# Nanobody design against a Bacillaceae SRPBCC family protein

The target was an SRPBCC family protein from Bacillaceae, possibly a single domain of it.

Target sequence: MIRSKNVREIECYTFENEIEADIQLVFECLNDDEHVLKWNSLIIENISEVPKDEIKVGSTYISRQKFEKKVFEAKATYTKYTPPYKVAVETDTKEGISRTEYTLKEFDEGTILQVRVTLLPSNWYYKILTNLMKWSFKFIYDDQFKSFIDYVYDVQYERDVRG

Starting nanobody, numbered sequentially like the target: QVQLVESGGGSVQAGGSLRLSCAASGQTSSIIFMGWFRQAPGKEREGVAALFRGDGTTYYADSVKGRFTVSLDNAKNTVYLQMNSLKPEDTALYYCAAPRLVVAAAGGVSFYDYWGQGTQVTVSA

Predicted structure:
Amino acid sequence: MIRSKNVREIECYTFENEIEADIQLVFECLNDDEHVLKWNSLIIENISEVPKDEIKVGSTYISRQKFEKKVFEAKATYTKYTPPYKVAVETDTKEGISRTEYTLKEFDEGTILQVRVTLLPSNWYYKILTNLMKWSFKFIYDDQFKSFIDYVYDVQYERDVRG
Amino acid sequence: QVQLVESGGGSVQAGGSLRLSCAASGQTSSIIFMGWFRQAPGKEREGVAALFRGDGTTYYADSVKGRFTVSLDNAKNTVYLQMNSLKPEDTALYYCAAPRLVVAAAGGVSFYDYWGQGTQVTVSA
């Protein structure tokens, strides 16, 4: 994979929110497929060749995703992995190199989740398109992370009731 | 689903004009950006012009600025490409595209593009 020196990364989305849940629970919901498949409506399955406890920088997985009755696959590579604090992945696509970084920080009443999504566009068309679509990114990602936060609270409630 | 149908291609002498049309049908309410691409034999497909439906902002490749104009008829869901002062290097198969944003929280940003069949433009010296 070769990146063009003449193209700058575009910041597609940023998010920061306080979640009133323990950092281990938030990270578990964000990173474990049994949870991800429940809160993220686009992901059908994630296929990894390594066990969860062997994930490291450079590990890869295939994410199978559904949109408008079509299924597509994306190969993701971990570029940062320091549980429960940081996970970053990148995907090489026809649009360019897309990167997603999650940062989790503890605070007195829970967890601060920070999300940063970028694209290094492969050509001028995707550069323009990506910049124009920023409000669409915000709408879509805000909805996904609202669902994520709701899911975290559902799991927390279920665990409190059982235990 | 969205279908895109291009029309208006043909042969013209240098200095001439052509107008391409791209009609969108199906679930078009989700299309917010429409663009034109072209591909000459032996070359990679390149972006030519694009239009953002939200505010009507238009974009052009440097090679066509001042000669090509993209416009939209929202009532017909049709984007047009007016090509003036055509040059032999404009010879290509012209495609309409309408990207849909596909967002994978773990995998980053991707687009699912709808494409038309293409319409041939040939400009003779």

All structures and binding outcomes here were predicted from modeled interfaces, and none was measured.

## Side chains along CDR3

The Leu101Ser mutation in the binder's CDR3 was predicted to spare affinity for the target. It replaced a hydrophobic side chain with a small polar one, but neither version could be placed reliably on the target. The starting nanobody remained the baseline, the best design so far.

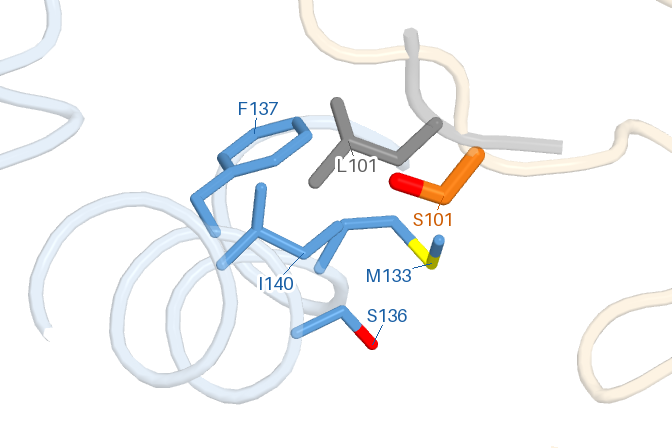
Leu101Ser near target Met133, Ser136, Phe137 and Ile140, with the old side chain in gray, the new one in orange and target residues in blue. Here and below, any dashes link polar atoms that lie close in one sampled model; the text counts only contacts that most of the models share.

With Phe111Lys introduced, the predicted affinity of the binder fell, and the mutation was dropped. An aromatic ring had given way to a flexible, charged chain. Hydrophobic surface may have mattered here, though neither model offered dependable contacts to show it.

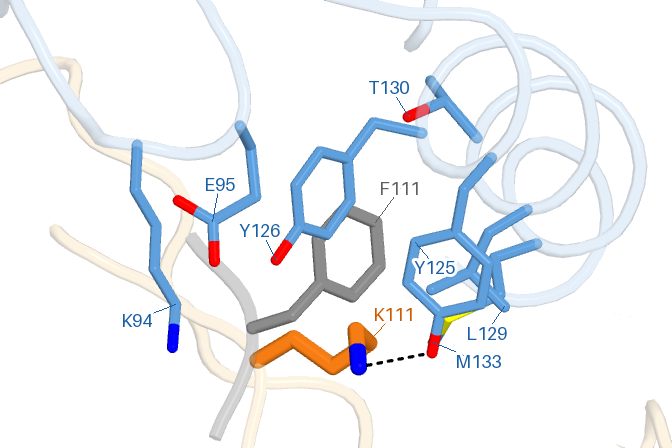
Phe111Lys near target Glu95, Tyr126, Leu129, Thr130 and Met133.

Carrying Gly108Lys, the binder was unchanged from the baseline in predicted binding. Adding a long, positive side chain in mid-CDR3 left its position on the target unresolved, and glycine was kept.

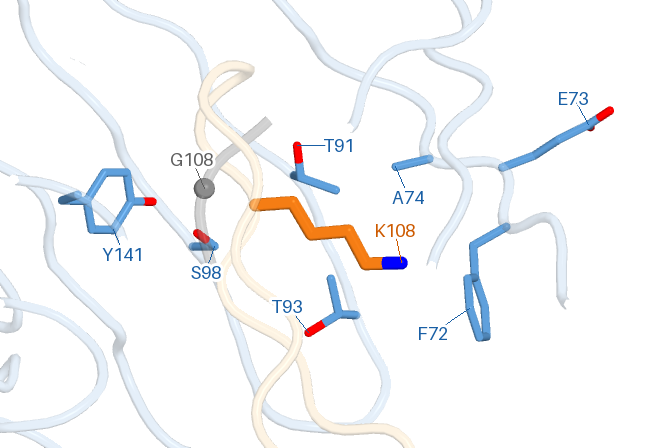
Gly108Lys near target Phe72, Thr91, Thr93, Ser98 and Tyr141.

The Tyr114Asn mutation left computed affinity about the same. Trading a ring for a small amide at the end of CDR3 produced no settled binding mode, so tyrosine stayed.

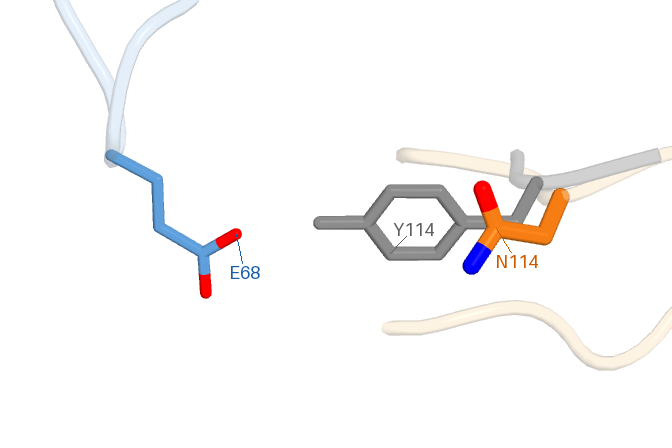
Tyr114Asn near target Glu68.

With Val103Leu introduced, predicted affinity held steady. The hydrophobic side chain grew by one carbon, the docking remained uncertain, and the mutation was set aside.

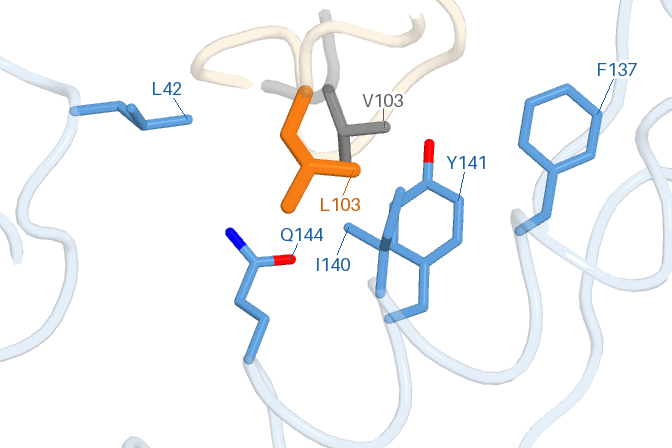
Val103Leu near target Leu42, Ile140, Tyr141 and Gln144.

Carrying Leu101His, the binder matched the baseline in modeled binding. Like serine, the polar histidine ring gave no trustworthy complex, and it was not retained.

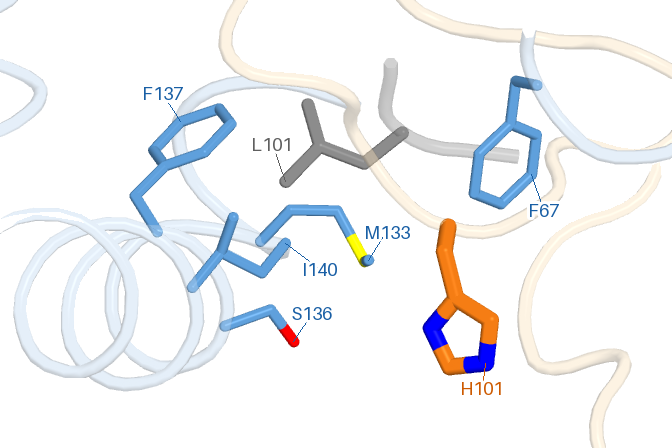
Leu101His near target Phe67, Met133, Phe137 and Ile140.

The Leu101Ala/Val102Arg/Ala106Gly mutations greatly boosted predicted affinity, and this design became the baseline. The binder now had a well-defined place on the target. Its Ala101 rested against target Phe137, Arg102 lay along target Phe67 and Phe72, and the Gly106 backbone hydrogen-bonded to Tyr61 and Thr100 on the target's strands.

Smaller residues may have let the loop fit closer, and arginine's long chain and flat tip suit aromatic neighbors. Because the mutations arrived together, this design could not apportion the credit.

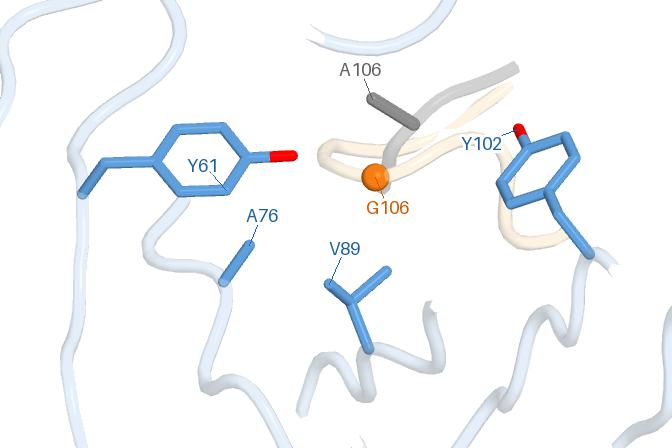
Ala106Gly near target Tyr61, Ala76, Val89 and Tyr102.

## CDR3 between the target's helices and strands

With Pro99Asp introduced, predicted affinity fell sharply, so proline was kept. Binder Pro99 had touched Leu129 on a target helix, whereas the aspartate design could no longer be docked with confidence. A charge beside leucine is unfavorable, and losing the rigid proline ring may also have loosened the base of CDR3.

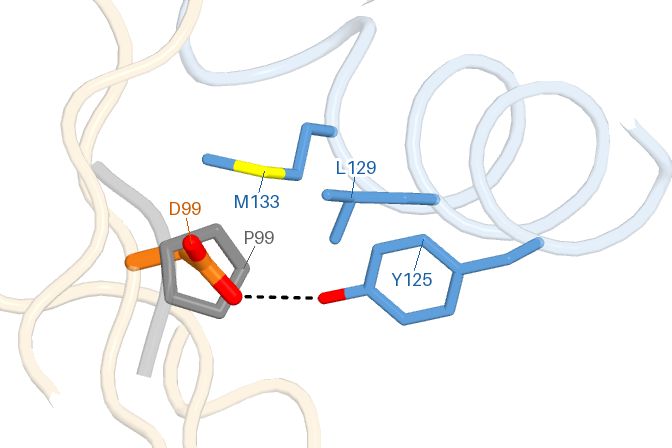
Pro99Asp near target Tyr125, Leu129 and Met133.

Carrying Val103Ala, the binder was improved in predicted binding and became the baseline. Alanine kept valine's contact with target Tyr141. Elsewhere, binder Val109 exchanged target Tyr141 for Val117, and Gly106 lost its backbone hydrogen bond to target Thr100. The smaller residue may have let the loop settle differently, but these contacts did not clearly explain the gain.

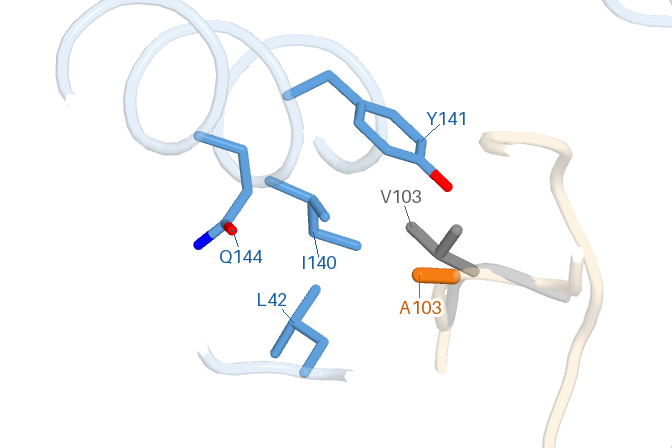
Val103Ala near target Leu42, Ile140, Tyr141 and Gln144.

The Ala101Leu/Val109Pro/Tyr112Glu mutations compromised predicted affinity and were discarded. Leu101 reached beyond target Phe137 to Met133, Ser136 and Ile140. Pro109 still touched target Cys12 and Phe137 and added Leu119 and Thr130, but lacked valine's contact with Val117 and its backbone hydrogen bond to Ser98. Glu112 formed a salt bridge with target Lys70, giving up tyrosine's packing against Phe67, Lys70 and Phe72.

New contacts appeared elsewhere too, but the binder's backbone bonds from Ala104 to target Gln65 and from Gly106 to target Tyr61 disappeared. The losses in backbone bonding and aromatic packing plausibly outweighed the additions, though no single mutation could be blamed.

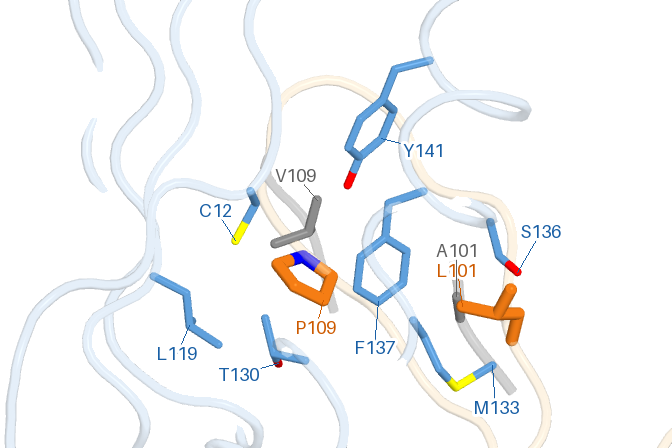
Val109Pro and Ala101Leu near target Cys12, Leu119, Thr130, Met133 and Phe137.

## CDR2 and CDR3 around the helical face

With Phe52Tyr introduced in CDR2, predicted affinity rose, and tyrosine joined the baseline. Both rings lay against Leu132 on the target's helical face. The added hydroxyl made no identified hydrogen bond, so the contacts left the improvement unexplained.

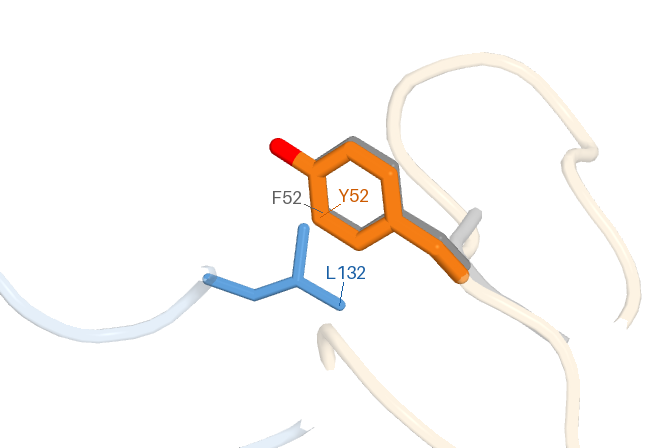
Phe52Tyr near target Leu132.

Carrying Phe111Trp, the binder was greatly improved over the baseline in predicted binding, and the mutation was carried forward. Tryptophan kept phenylalanine's contacts with target Glu95, Tyr126, Leu129, Thr130, Met133 and Phe137, and added a hydrogen bond to Thr130. Its larger ring with an NH donor appeared well suited to a mostly hydrophobic pocket containing a hydroxyl.

The surroundings shifted too. Binder Arg102 left target Phe72 and formed a salt bridge with Glu95, while binder Ile32 reached target Trp135 and Val109 regained target Tyr141.

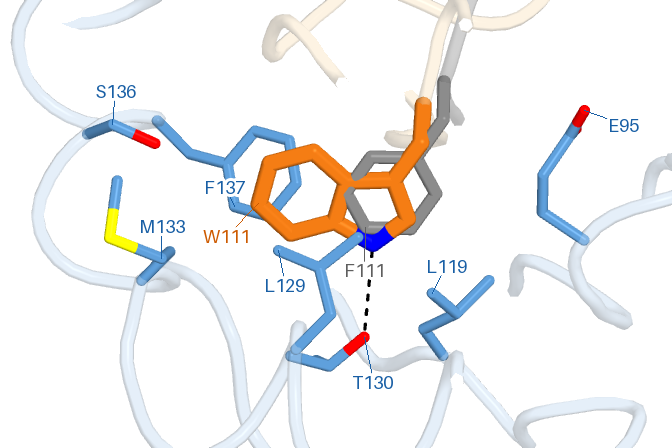
Phe111Trp near target Glu95, Leu129, Thr130, Met133 and Phe137.

The Arg102Val mutation severely compromised predicted affinity, and arginine stayed. Valine still touched target Phe67 but could not form the salt bridge to Glu95. The binder's Ala105 also lost its backbone bonds to target Gln65 and Thr91, as did Gly107 to target Thr100, while Ala103 and Ala105 bonded to target Gln144. This reversion isolated the value of arginine in this baseline and suggested that it helped hold the loop against the strands.

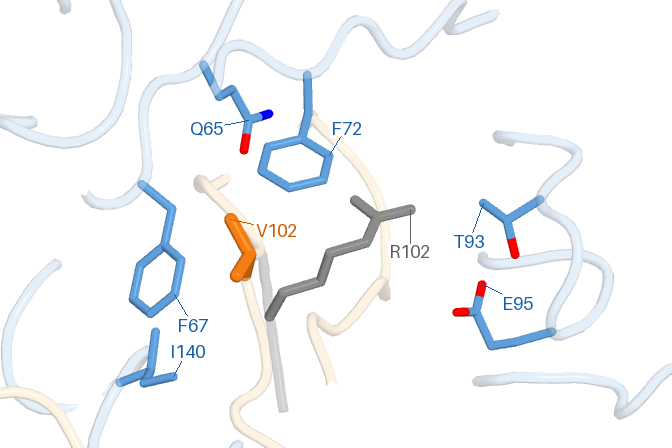
Arg102Val near target Gln65, Phe67, Phe72 and Glu95.

With Ala97Ser introduced at the start of CDR3, computed affinity held steady, and the baseline stood. Alanine had only grazed target Tyr125, whereas serine hydrogen-bonded to it. Binder Gly107 meanwhile lost its backbone bond to target Tyr141, which may have offset the new one.

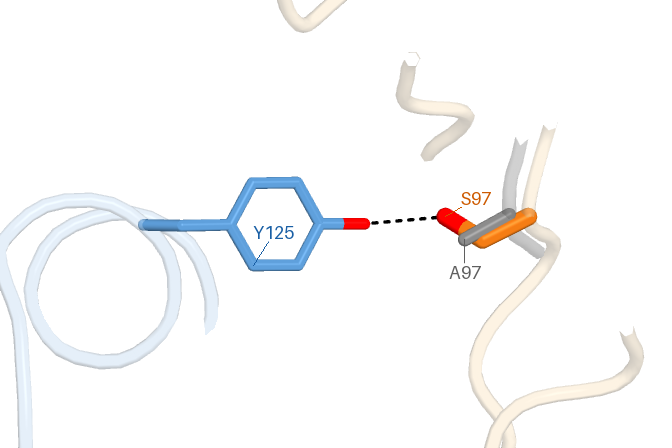
Ala97Ser near target Tyr125.

Carrying Tyr52Lys, the binder was strongly impaired in predicted binding, so tyrosine was retained. In the baseline the ring covered target Leu132 and Met133, but lysine found no lasting partner. This nonpolar patch apparently suited a ring, whether phenylalanine or tyrosine, and offered nothing to balance a charge.

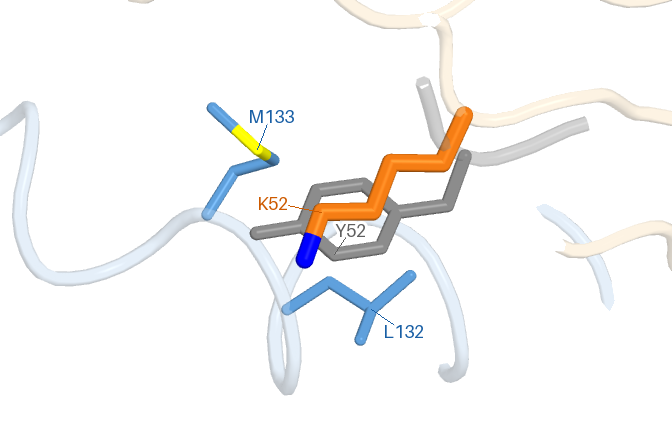
Tyr52Lys near target Leu132 and Met133.

## CDR3 near target Glu68 and Glu95

The Arg102Gln/Val109Thr/Trp111Phe mutations sharply reduced predicted affinity and were not kept. The model no longer gave a reliable arrangement of the two proteins. Glutamine removed the charge that had paired with target Glu95. Threonine put a hydroxyl where valine had sat among target Cys12, Val117, Phe137 and Tyr141, and phenylalanine lacked the donor for target Thr130. Earlier single mutations had favored both Arg102 and Trp111, but the effect of Thr109 alone remained unknown.

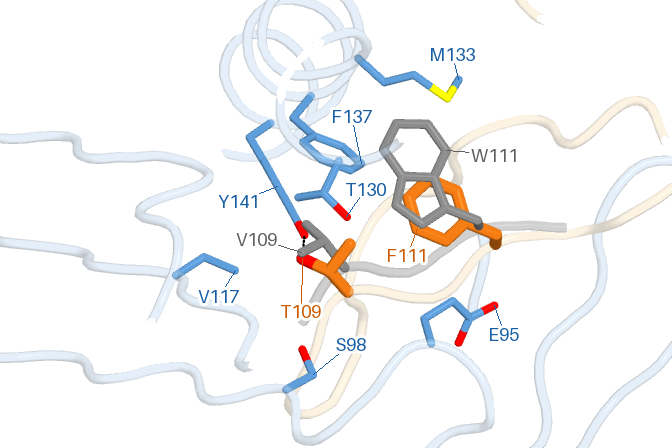
Trp111Phe and Val109Thr near target Glu95, Val117, Thr130, Phe137 and Tyr141.

With Arg100Asn introduced, predicted affinity fell steeply, and the mutation was dropped. Binder Arg100 had lain against target Phe67 and formed a salt bridge with Glu68, while the asparagine design had no dependable binding mode. The short, neutral amide probably could replace neither the reach nor the charge.

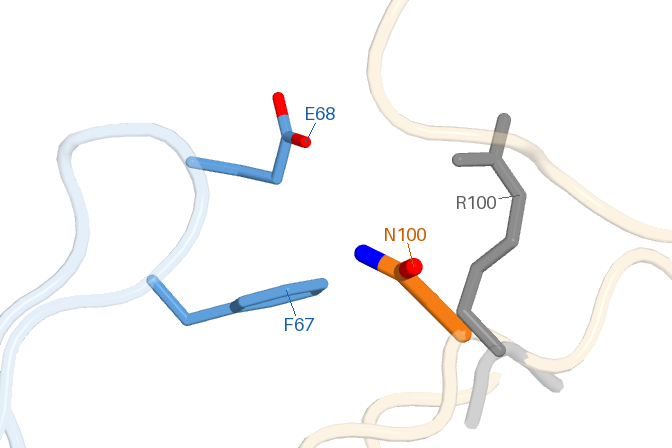
Arg100Asn near target Phe67 and Glu68.

## What the target wants from a binder

The best design overall was the baseline established by Phe111Trp. It carried Phe52Tyr/Leu101Ala/Val102Arg/Val103Ala/Ala106Gly/Phe111Trp and had a confidently modeled interface, with far better predicted binding than the start.

Final sequence: QVQLVESGGGSVQAGGSLRLSCAASGQTSSIIFMGWFRQAPGKEREGVAALYRGDGTTYYADSVKGRFTVSLDNAKNTVYLQMNSLKPEDTALYYCAAPRARAAAGGGVSWYDYWGQGTQVTVSA

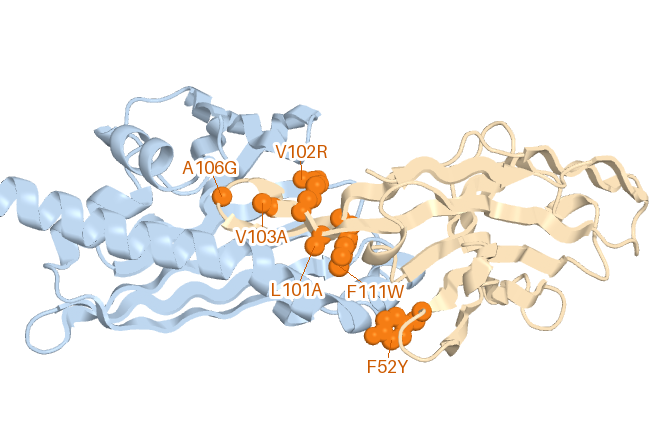
The final complex, with the target in pale blue, the binder in pale orange and side chains that differ from the start as orange spheres.

The predictions favored hydrophobic cover for the target's helical face. Binder position 111 did best with tryptophan, which lay among target Tyr126, Leu129, Met133 and Phe137 and bonded to Thr130. Position 52 preferred tyrosine over target Leu132 and Met133, and position 99 preferred proline to aspartate beside Leu129. Binder Ile32, Phe33, Phe37 and Tyr59 extended this cover but were never varied.

At the target's acidic loops, the predictions favored long, positive side chains: binder Arg100 for Glu68 and Arg102 for Glu95, both also touching target Phe67.

In mid-CDR3, the favored design had small residues, with alanine at 101 and 103 and glycine at 106, although only Ala103 was tested alone. The binder's backbone from Ala105 to Val109 hydrogen-bonded to target Gln65, Thr91, Ser98, Thr100, Tyr102 and Tyr141. Binder Val109 and Tyr112 supplied nonpolar packing and were replaced only in combinations, which fared worse.

The predictions argued against charges facing the hydrophobic helices, against short neutral replacements for either arginine, and against changes that cost the loop its backbone bonds to the strands. An added hydrogen bond or salt bridge did not ensure better predicted binding when other contacts were lost with it.